# Reading a nanobody interface, edit by edit

The target is a polymerase beta nucleotidyltransferase domain-containing protein from the Terrabacteria group: MKNIETIALEVINEYPIKRAAFFGSAARGDMTATSDIDMLVEFLPDTRGILFFSLQIDLEEAFNRTVDLITFDALQHEAKEQFKKNVRQDVRIIYEREN

The starting binder is a 117-residue nanobody: QVQLAESGGGLVQPGGSLRLSCSASGGLDLTGYVGWYRQAPGKQRELVASITSGKSGRTNYADSVKGRFTISRDNVEKRVYLEMNNLKPEDTAVYYCNAFRRGEQYWGQGTQVTVSS

Predicted starting complex, target first:
Amino acid sequence: MKNIETIALEVINEYPIKRAAFFGSAARGDMTATSDIDMLVEFLPDTRGILFFSLQIDLEEAFNRTVDLITFDALQHEAKEQFKKNVRQDVRIIYEREN
Amino acid sequence: QVQLAESGGGLVQPGGSLRLSCSASGGLDLTGYVGWYRQAPGKQRELVASITSGKSGRTNYADSVKGRFTISRDNVEKRVYLEMNNLKPEDTAVYYCNAFRRGEQYWGQGTQVTVSS
């Protein structure tokens, strides 16, 4: 049985991604059977919104679970400071591209 | 070492058509993300069209080429194509294939497309 990092990386490795992380219960390792998988992503420069939906679908298929996918950029511009702080507190980077 | 190769570029009159092809050396399939980019002299490289991983990959197009260009993937021939119809002088550029596969990024050397009367 593959762990969630391995499952995510198999999908991520097929996309133009700069970095990816888990947050929330996925990052802490305390997910329940019904938990969404919480992920952050940063794409390499280009048109990101359309890649975003394709990535989300592929991840949900690979996990057979709902994926709550947000971008690092959206998090940085999030107006709700407590939400931003909570997310950043439980971030675990699983992929980061060298330059 | 794997290399991407583009083919199908050339000189064509406005309103004409070309089909670009992208493949990888060593028999590497192109089942991950593939993007066609172009760069005209003095301009920044721009994404023209892309297709995401998987057998039913999703396609995306720059607004300037929607309805005229079509990206497609042939997993048997291990090629990705860019069908370009109703070409305009502003489509003149070097076109590059960019692919992601198993964590690696690949670029081709580019193929020149020139649209001129």

The site on the target combines helical residues, including N13, E14, I50, L51 and D58, with loop residues such as Y15, P16 and R97. At the start, the binder's CDR1 and CDR3 meet the stretch around target E14 and P16. CDR2 reaches target S54 and D58, and the framework rests against target D46 and I50.

All structures and binding effects here are computational predictions, not experimental measurements. Numbering runs sequentially along each chain rather than following an antibody scheme. Each variant is compared with the baseline, the best design so far.

## 1. F100N and Q105F

In CDR3, F100 lies against target Y15, P16, L44 and R97, while Q105 grazes R97. With these edits, the binder is predicted to bind less avidly, so the starting design stays.

N100 makes only glancing contacts, and binder Y33 loses its backbone hydrogen bond to target E14. F105 settles against target P16 and R97, and the framework gains contacts with target D46, but these probably cannot replace a large nonpolar side chain at 100.

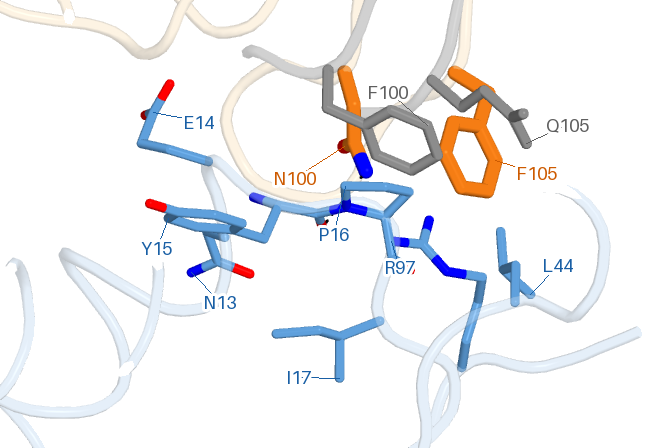
F100N and Q105F near target N13 to I17, L44 and R97, with old side chains gray, new ones orange and target residues blue. Only one of the repeated predictions is pictured each time, with dashes for its possible hydrogen bonds; the text goes by what most predictions agree on, which may be fewer bonds.

## 2. Y33L and S53R

Y33 in CDR1 touches target P16 and L51 and shares a backbone hydrogen bond with E14. S53 in CDR2 hydrogen-bonds to target D58. This variant is a stronger predicted binder than the baseline, and both edits carry forward.

L33 fits against target E14, Y15 and L51, and R53 forms a salt bridge with E14. Either edit could be responsible. Framework Y37, R45 and L47 make new contacts with target D46, but they also do so in variant 1.

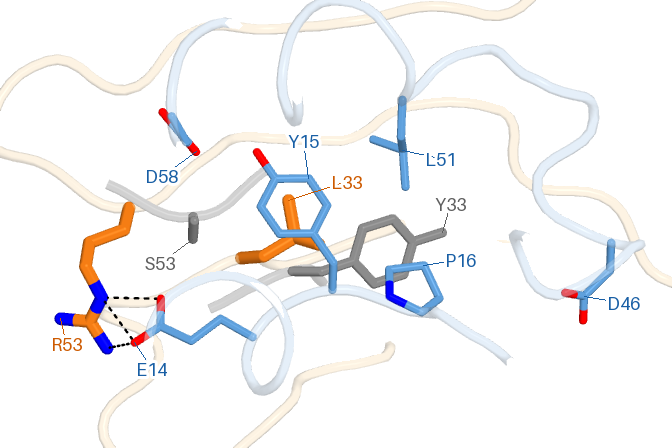
Y33L and S53R with target E14, Y15, P16, D46, L51 and D58.

## 3. G103T

G103 in CDR3 now hydrogen-bonds to target R97 through its backbone. Predicted affinity following G103T turns out far lower, and glycine stays.

The complex cannot be modelled reliably, leaving no contacts to inspect. One possibility is that threonine, which branches right beside the backbone, disfavors the shape this loop needs.

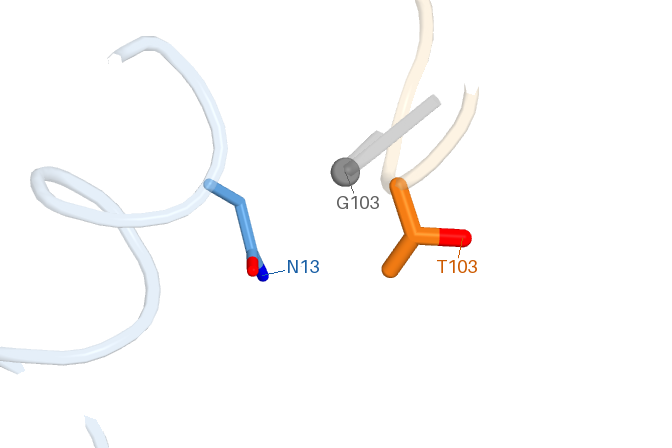
G103T beside target N13.

## 4. F100Y

Binder F100 now rests on target E14, Y15 and P16. With F100Y, the binder is expected to bind less avidly, so the edit is dropped.

Tyrosine touches the same residues, so the contacts do not explain the loss. Perhaps its hydroxyl gives up water without finding a hydrogen-bond partner.

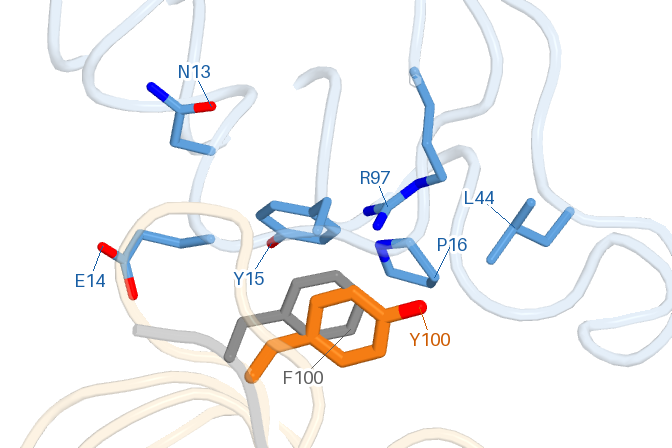
F100Y with target N13 to P16, L44 and R97.

## 5. G103Y

Binder G103 has its backbone bond to target R97 but no side chain to offer. The G103Y variant is predicted to bind more strongly and becomes the baseline.

Y103 keeps that bond, adds a backbone hydrogen bond with target N13, and lies against target I12, N13 and Y95. The ring probably helps by covering surface between a helix and a strand. Bulk alone therefore seems not to be threonine's problem.

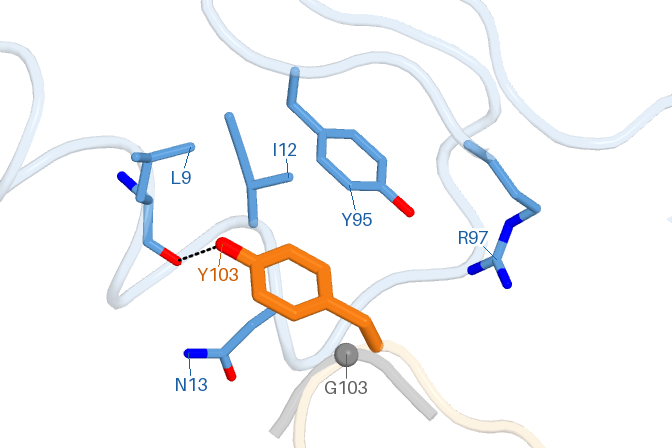
G103Y with target L9, I12, N13, Y95 and R97.

## 6. R53N and Y103L

Binder R53 pairs with target E14, and Y103 covers target I12, N13 and Y95. Computed affinity following these edits is lower, and neither is kept.

N53 loses the salt bridge. L103 keeps the backbone bonds but no longer reaches target I12. Either loss could matter, and this variant cannot separate them.

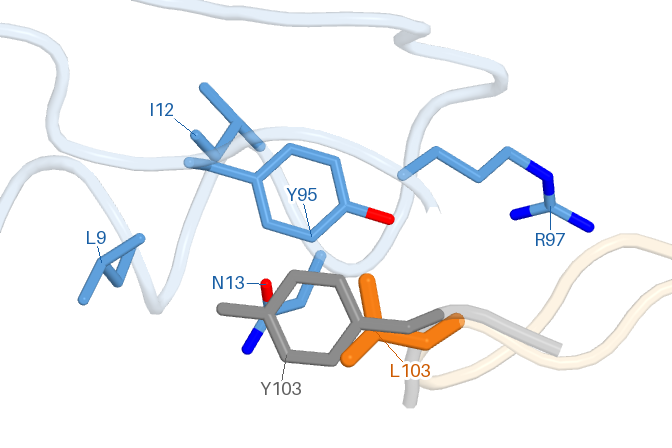
Y103L with target L9, I12, N13, Y95 and R97.

## 7. R102H and Y103M

In CDR3, R102 only brushes target N13, whereas Y103 spans target I12, N13 and Y95. With both edits, the binder is predicted to hold the target less tightly. The baseline stands.

H102 gains a backbone hydrogen bond with target N13, and M103 keeps all of tyrosine's partners. The contacts leave this result unexplained, though a flexible chain may fit less snugly than a flat ring.

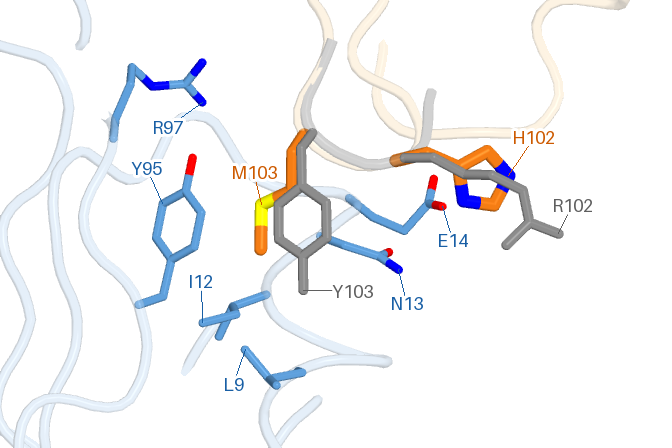
R102H and Y103M with target I12, N13, E14, Y95 and R97.

## 8. T52G and R58G

In CDR2, T52 skims target Y15 and S54, while R58 leans on target I57 and forms a salt bridge with target D58. This variant is a far weaker predicted binder than the baseline and is discarded.

No dependable binding arrangement emerges. Removing the arginine's charge and packing is a plausible cause, as is loosening the loop with two glycines.

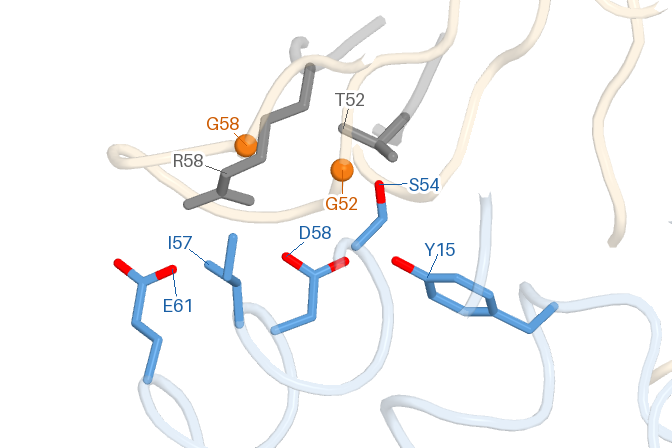
T52G and R58G with target Y15, S54, I57, D58 and E61.

## 9. R101T and Y103H

Binder R101 makes slight contact with target N13, which Y103 covers along with target I12 and Y95. Modelled affinity following these edits turns out much lower, so neither carries forward.

T101 remains peripheral. H103 keeps the backbone bonds but packs against only target Y95, suggesting that a smaller, more polar ring covers this patch poorly. R101T may also contribute.

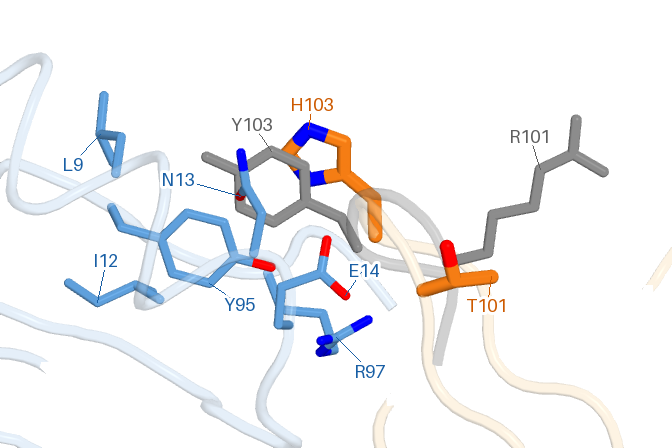
R101T and Y103H with target I12, N13, E14, Y95 and R97.

## 10. L33Y and G54R

Binder L33 nestles against target Y15 and L51, while binder G54 has no lasting contact. With these edits, the binder is expected to bind far less avidly, and the baseline is retained.

Y33 trades target Y15 for P16, R54 finds no steady partner, and Y103 leaves target I12. Binder R53 and S56 gain hydrogen bonds to target E10 and D58, respectively. The larger ring at 33 may be shifting how the binder sits.

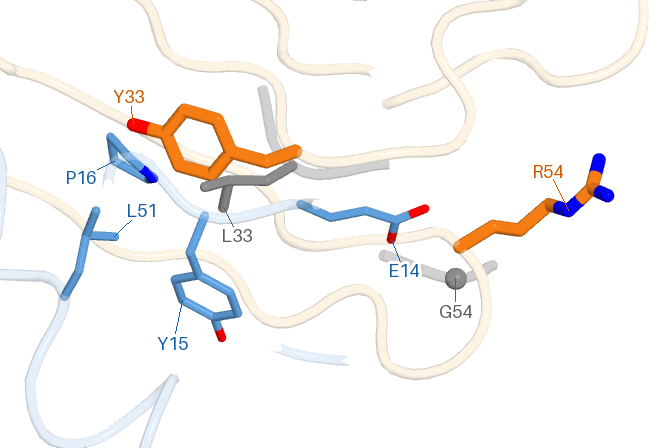
L33Y and G54R with target E14, Y15, P16 and L51.

## 11. L33Y and S56G

Binder L33, against target Y15 and L51, now changes alongside S56, a CDR2 residue without a steady partner. This variant is predicted to be a much weaker binder and is set aside.

Y33 touches target E14, P16 and L51 but again misses Y15. G56 stays out of contact, and framework N60 loses target I50. Tyrosine at 33 is the common suspect in variants 10 and 11, although neither isolates it.

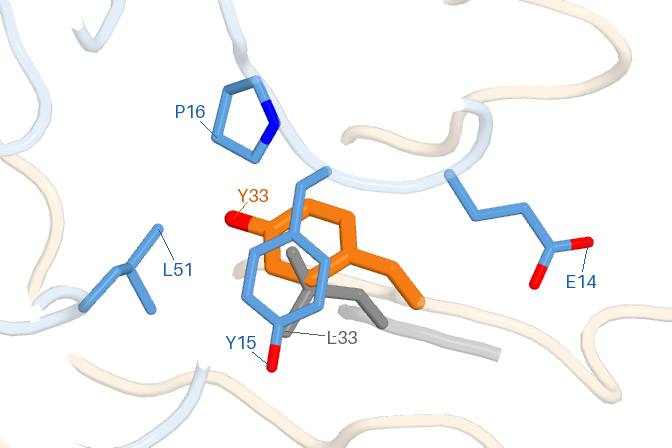
L33Y with target E14, Y15, P16 and L51.

## 12. L33F and Y103N

Binder L33 meets target Y15 and L51, and Y103 meets target I12, N13 and Y95. Predicted affinity following these edits is far lower, so both are dropped.

The binder cannot be placed with confidence. Phenylalanine may crowd position 33, while asparagine offers little nonpolar surface at 103.

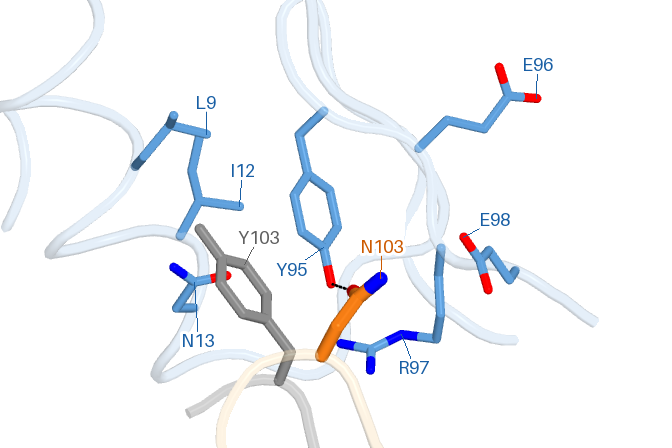
Y103N with target L9, I12, N13 and Y95 to E98.

## 13. G32A and R53E

G32 in CDR1 grazes target E14, the salt-bridge partner of binder R53. With these edits, the binder is predicted to bind about as before. The baseline does not change.

Neither new residue holds a steady contact, and Y103 loses target I12. Unless alanine compensates, both the salt bridge and the I12 contact appear dispensable. This cautions against blaming either loss alone for variant 6.

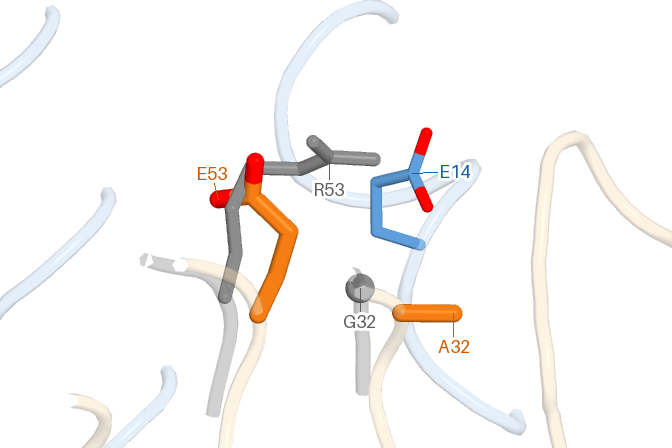
G32A and R53E beside target E14.

## 14. F100M and R101H

Binder F100 sits on target E14, Y15 and P16, and R101 brushes target N13. This variant is a stronger predicted binder than the baseline, and both edits carry forward.

M100 and H101 have the same partners as their predecessors, so the contacts do not account for the gain. Methionine might adapt to the surface better than a rigid ring, but histidine could also be responsible.

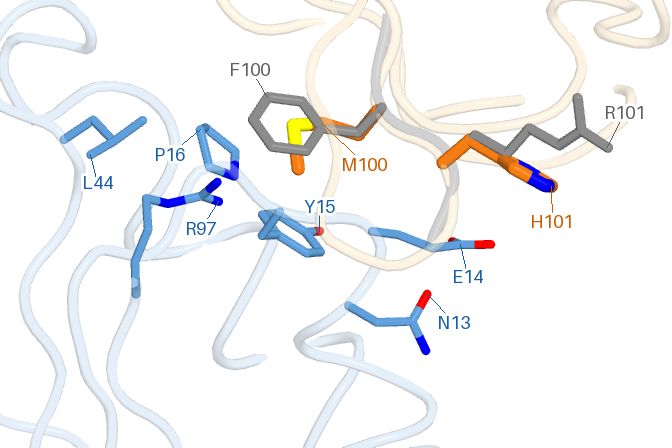
F100M and R101H with target N13 to P16, L44 and R97.

## 15. M100F and Y103S

Binder M100 covers target E14 to P16, and Y103 covers target I12, N13 and Y95. Computed affinity following these edits turns out far lower, and the baseline stays.

F100 keeps methionine's partners and adds target R97. S103 retains the backbone bonds and adds a hydrogen bond to target N13, but loses the ring's packing. That loss probably matters, although undoing F100M may add to it.

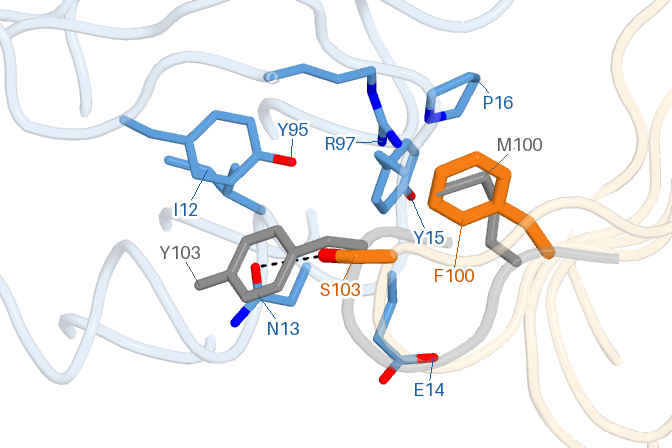
M100F and Y103S with target I12 to P16, Y95 and R97.

## 16. L33I and Y103R

Binder L33 contacts target Y15 and L51, while Y103 lies across target I12, N13 and Y95. With these edits, the binder is expected to bind much less avidly. Neither is kept.

The modelled complex is too uncertain to read. Isoleucine branches closer to the backbone than leucine and may fit poorly, while arginine brings positive charge near target R97.

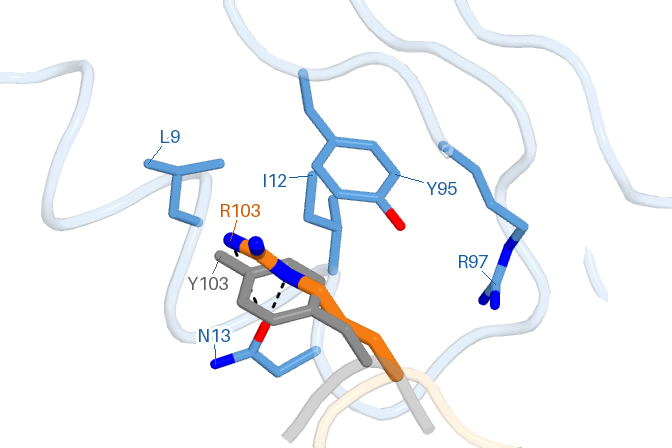
Y103R with target L9, I12, N13, Y95 and R97.

## 17. R102F and Y103R

Binder R102 lightly touches target N13, part of the patch under Y103. This variant is a weaker predicted binder than the baseline and is not kept.

F102 rests on target N13. R103 keeps the backbone bonds, contacts target N13 and Y95, and adds a hydrogen bond to N13, but misses I12. Its long chain may partly substitute for the ring. The milder loss here hints that L33I contributes in variant 16, unless F102 compensates.

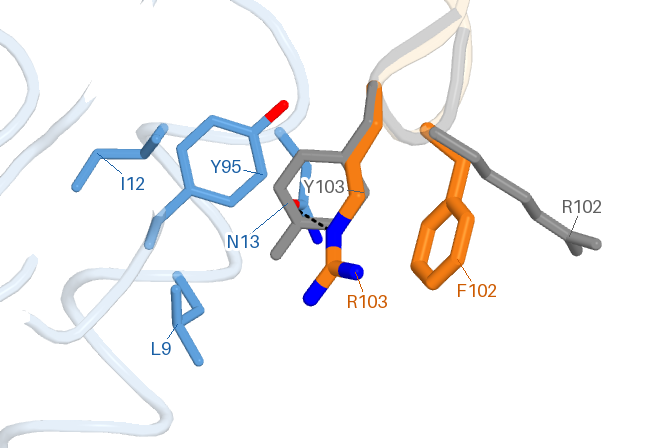
R102F and Y103R with target L9, I12, N13 and Y95.

## 18. R58L and Y103W

Binder R58 hydrogen-bonds to the backbone of target S54, leans on I57 and pairs with D58. Y103 occupies target I12, N13 and Y95. Predicted affinity following these edits is far lower, and the baseline stands.

No reliable complex is obtained. Leucine cannot reproduce arginine's polar interactions, and tryptophan may be too large, but their effects cannot be separated.

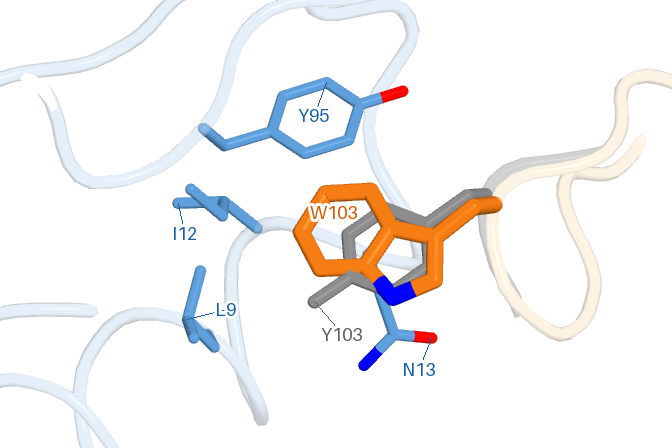
Y103W with target L9, I12, N13 and Y95.

## What this target wants from a binder

The best design is variant 14, which carries Y33L, S53R, F100M, R101H and G103Y. It has a confidently modelled interface and is predicted to bind far better than the start.

Its sequence is: QVQLAESGGGLVQPGGSLRLSCSASGGLDLTGLVGWYRQAPGKQRELVASITRGKSGRTNYADSVKGRFTISRDNVEKRVYLEMNNLKPEDTAVYYCNAMHRYEQYWGQGTQVTVSS

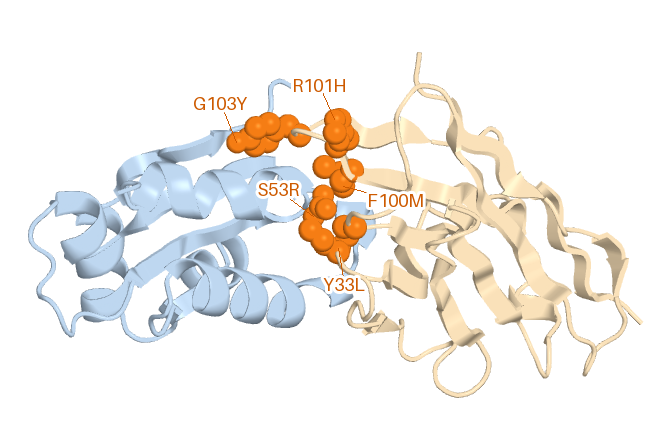
The final complex, with the target pale blue, the binder pale orange and side chains that differ from the start as orange spheres.

The predictions favor tyrosine at binder position 103, lying over target I12, N13 and Y95 while its backbone bonds to N13 and R97. This is the only gain traced to a single edit. They also favor leucine at 33, against target Y15 and L51, and a nonpolar side chain at 100, against target E14 to P16. Methionine does best there, in combination with H101.

Polar contacts surround this packing. Binder R58 pairs with target D58 and appears worth preserving, although it is never edited alone. Framework R45 and E46 form salt bridges with target D46 and R48, respectively, while binder Y37, L47 and N60 add packing. These framework positions are untested. The salt bridge from binder R53 to target E14 seems less important.

The predictions disfavor threonine at 103 and tyrosine at 100. With less certainty, because the edits come in pairs, they also disfavor aromatic residues or isoleucine at 33, asparagine at 100, removal of R58, and every tested replacement for Y103, particularly the small polar ones.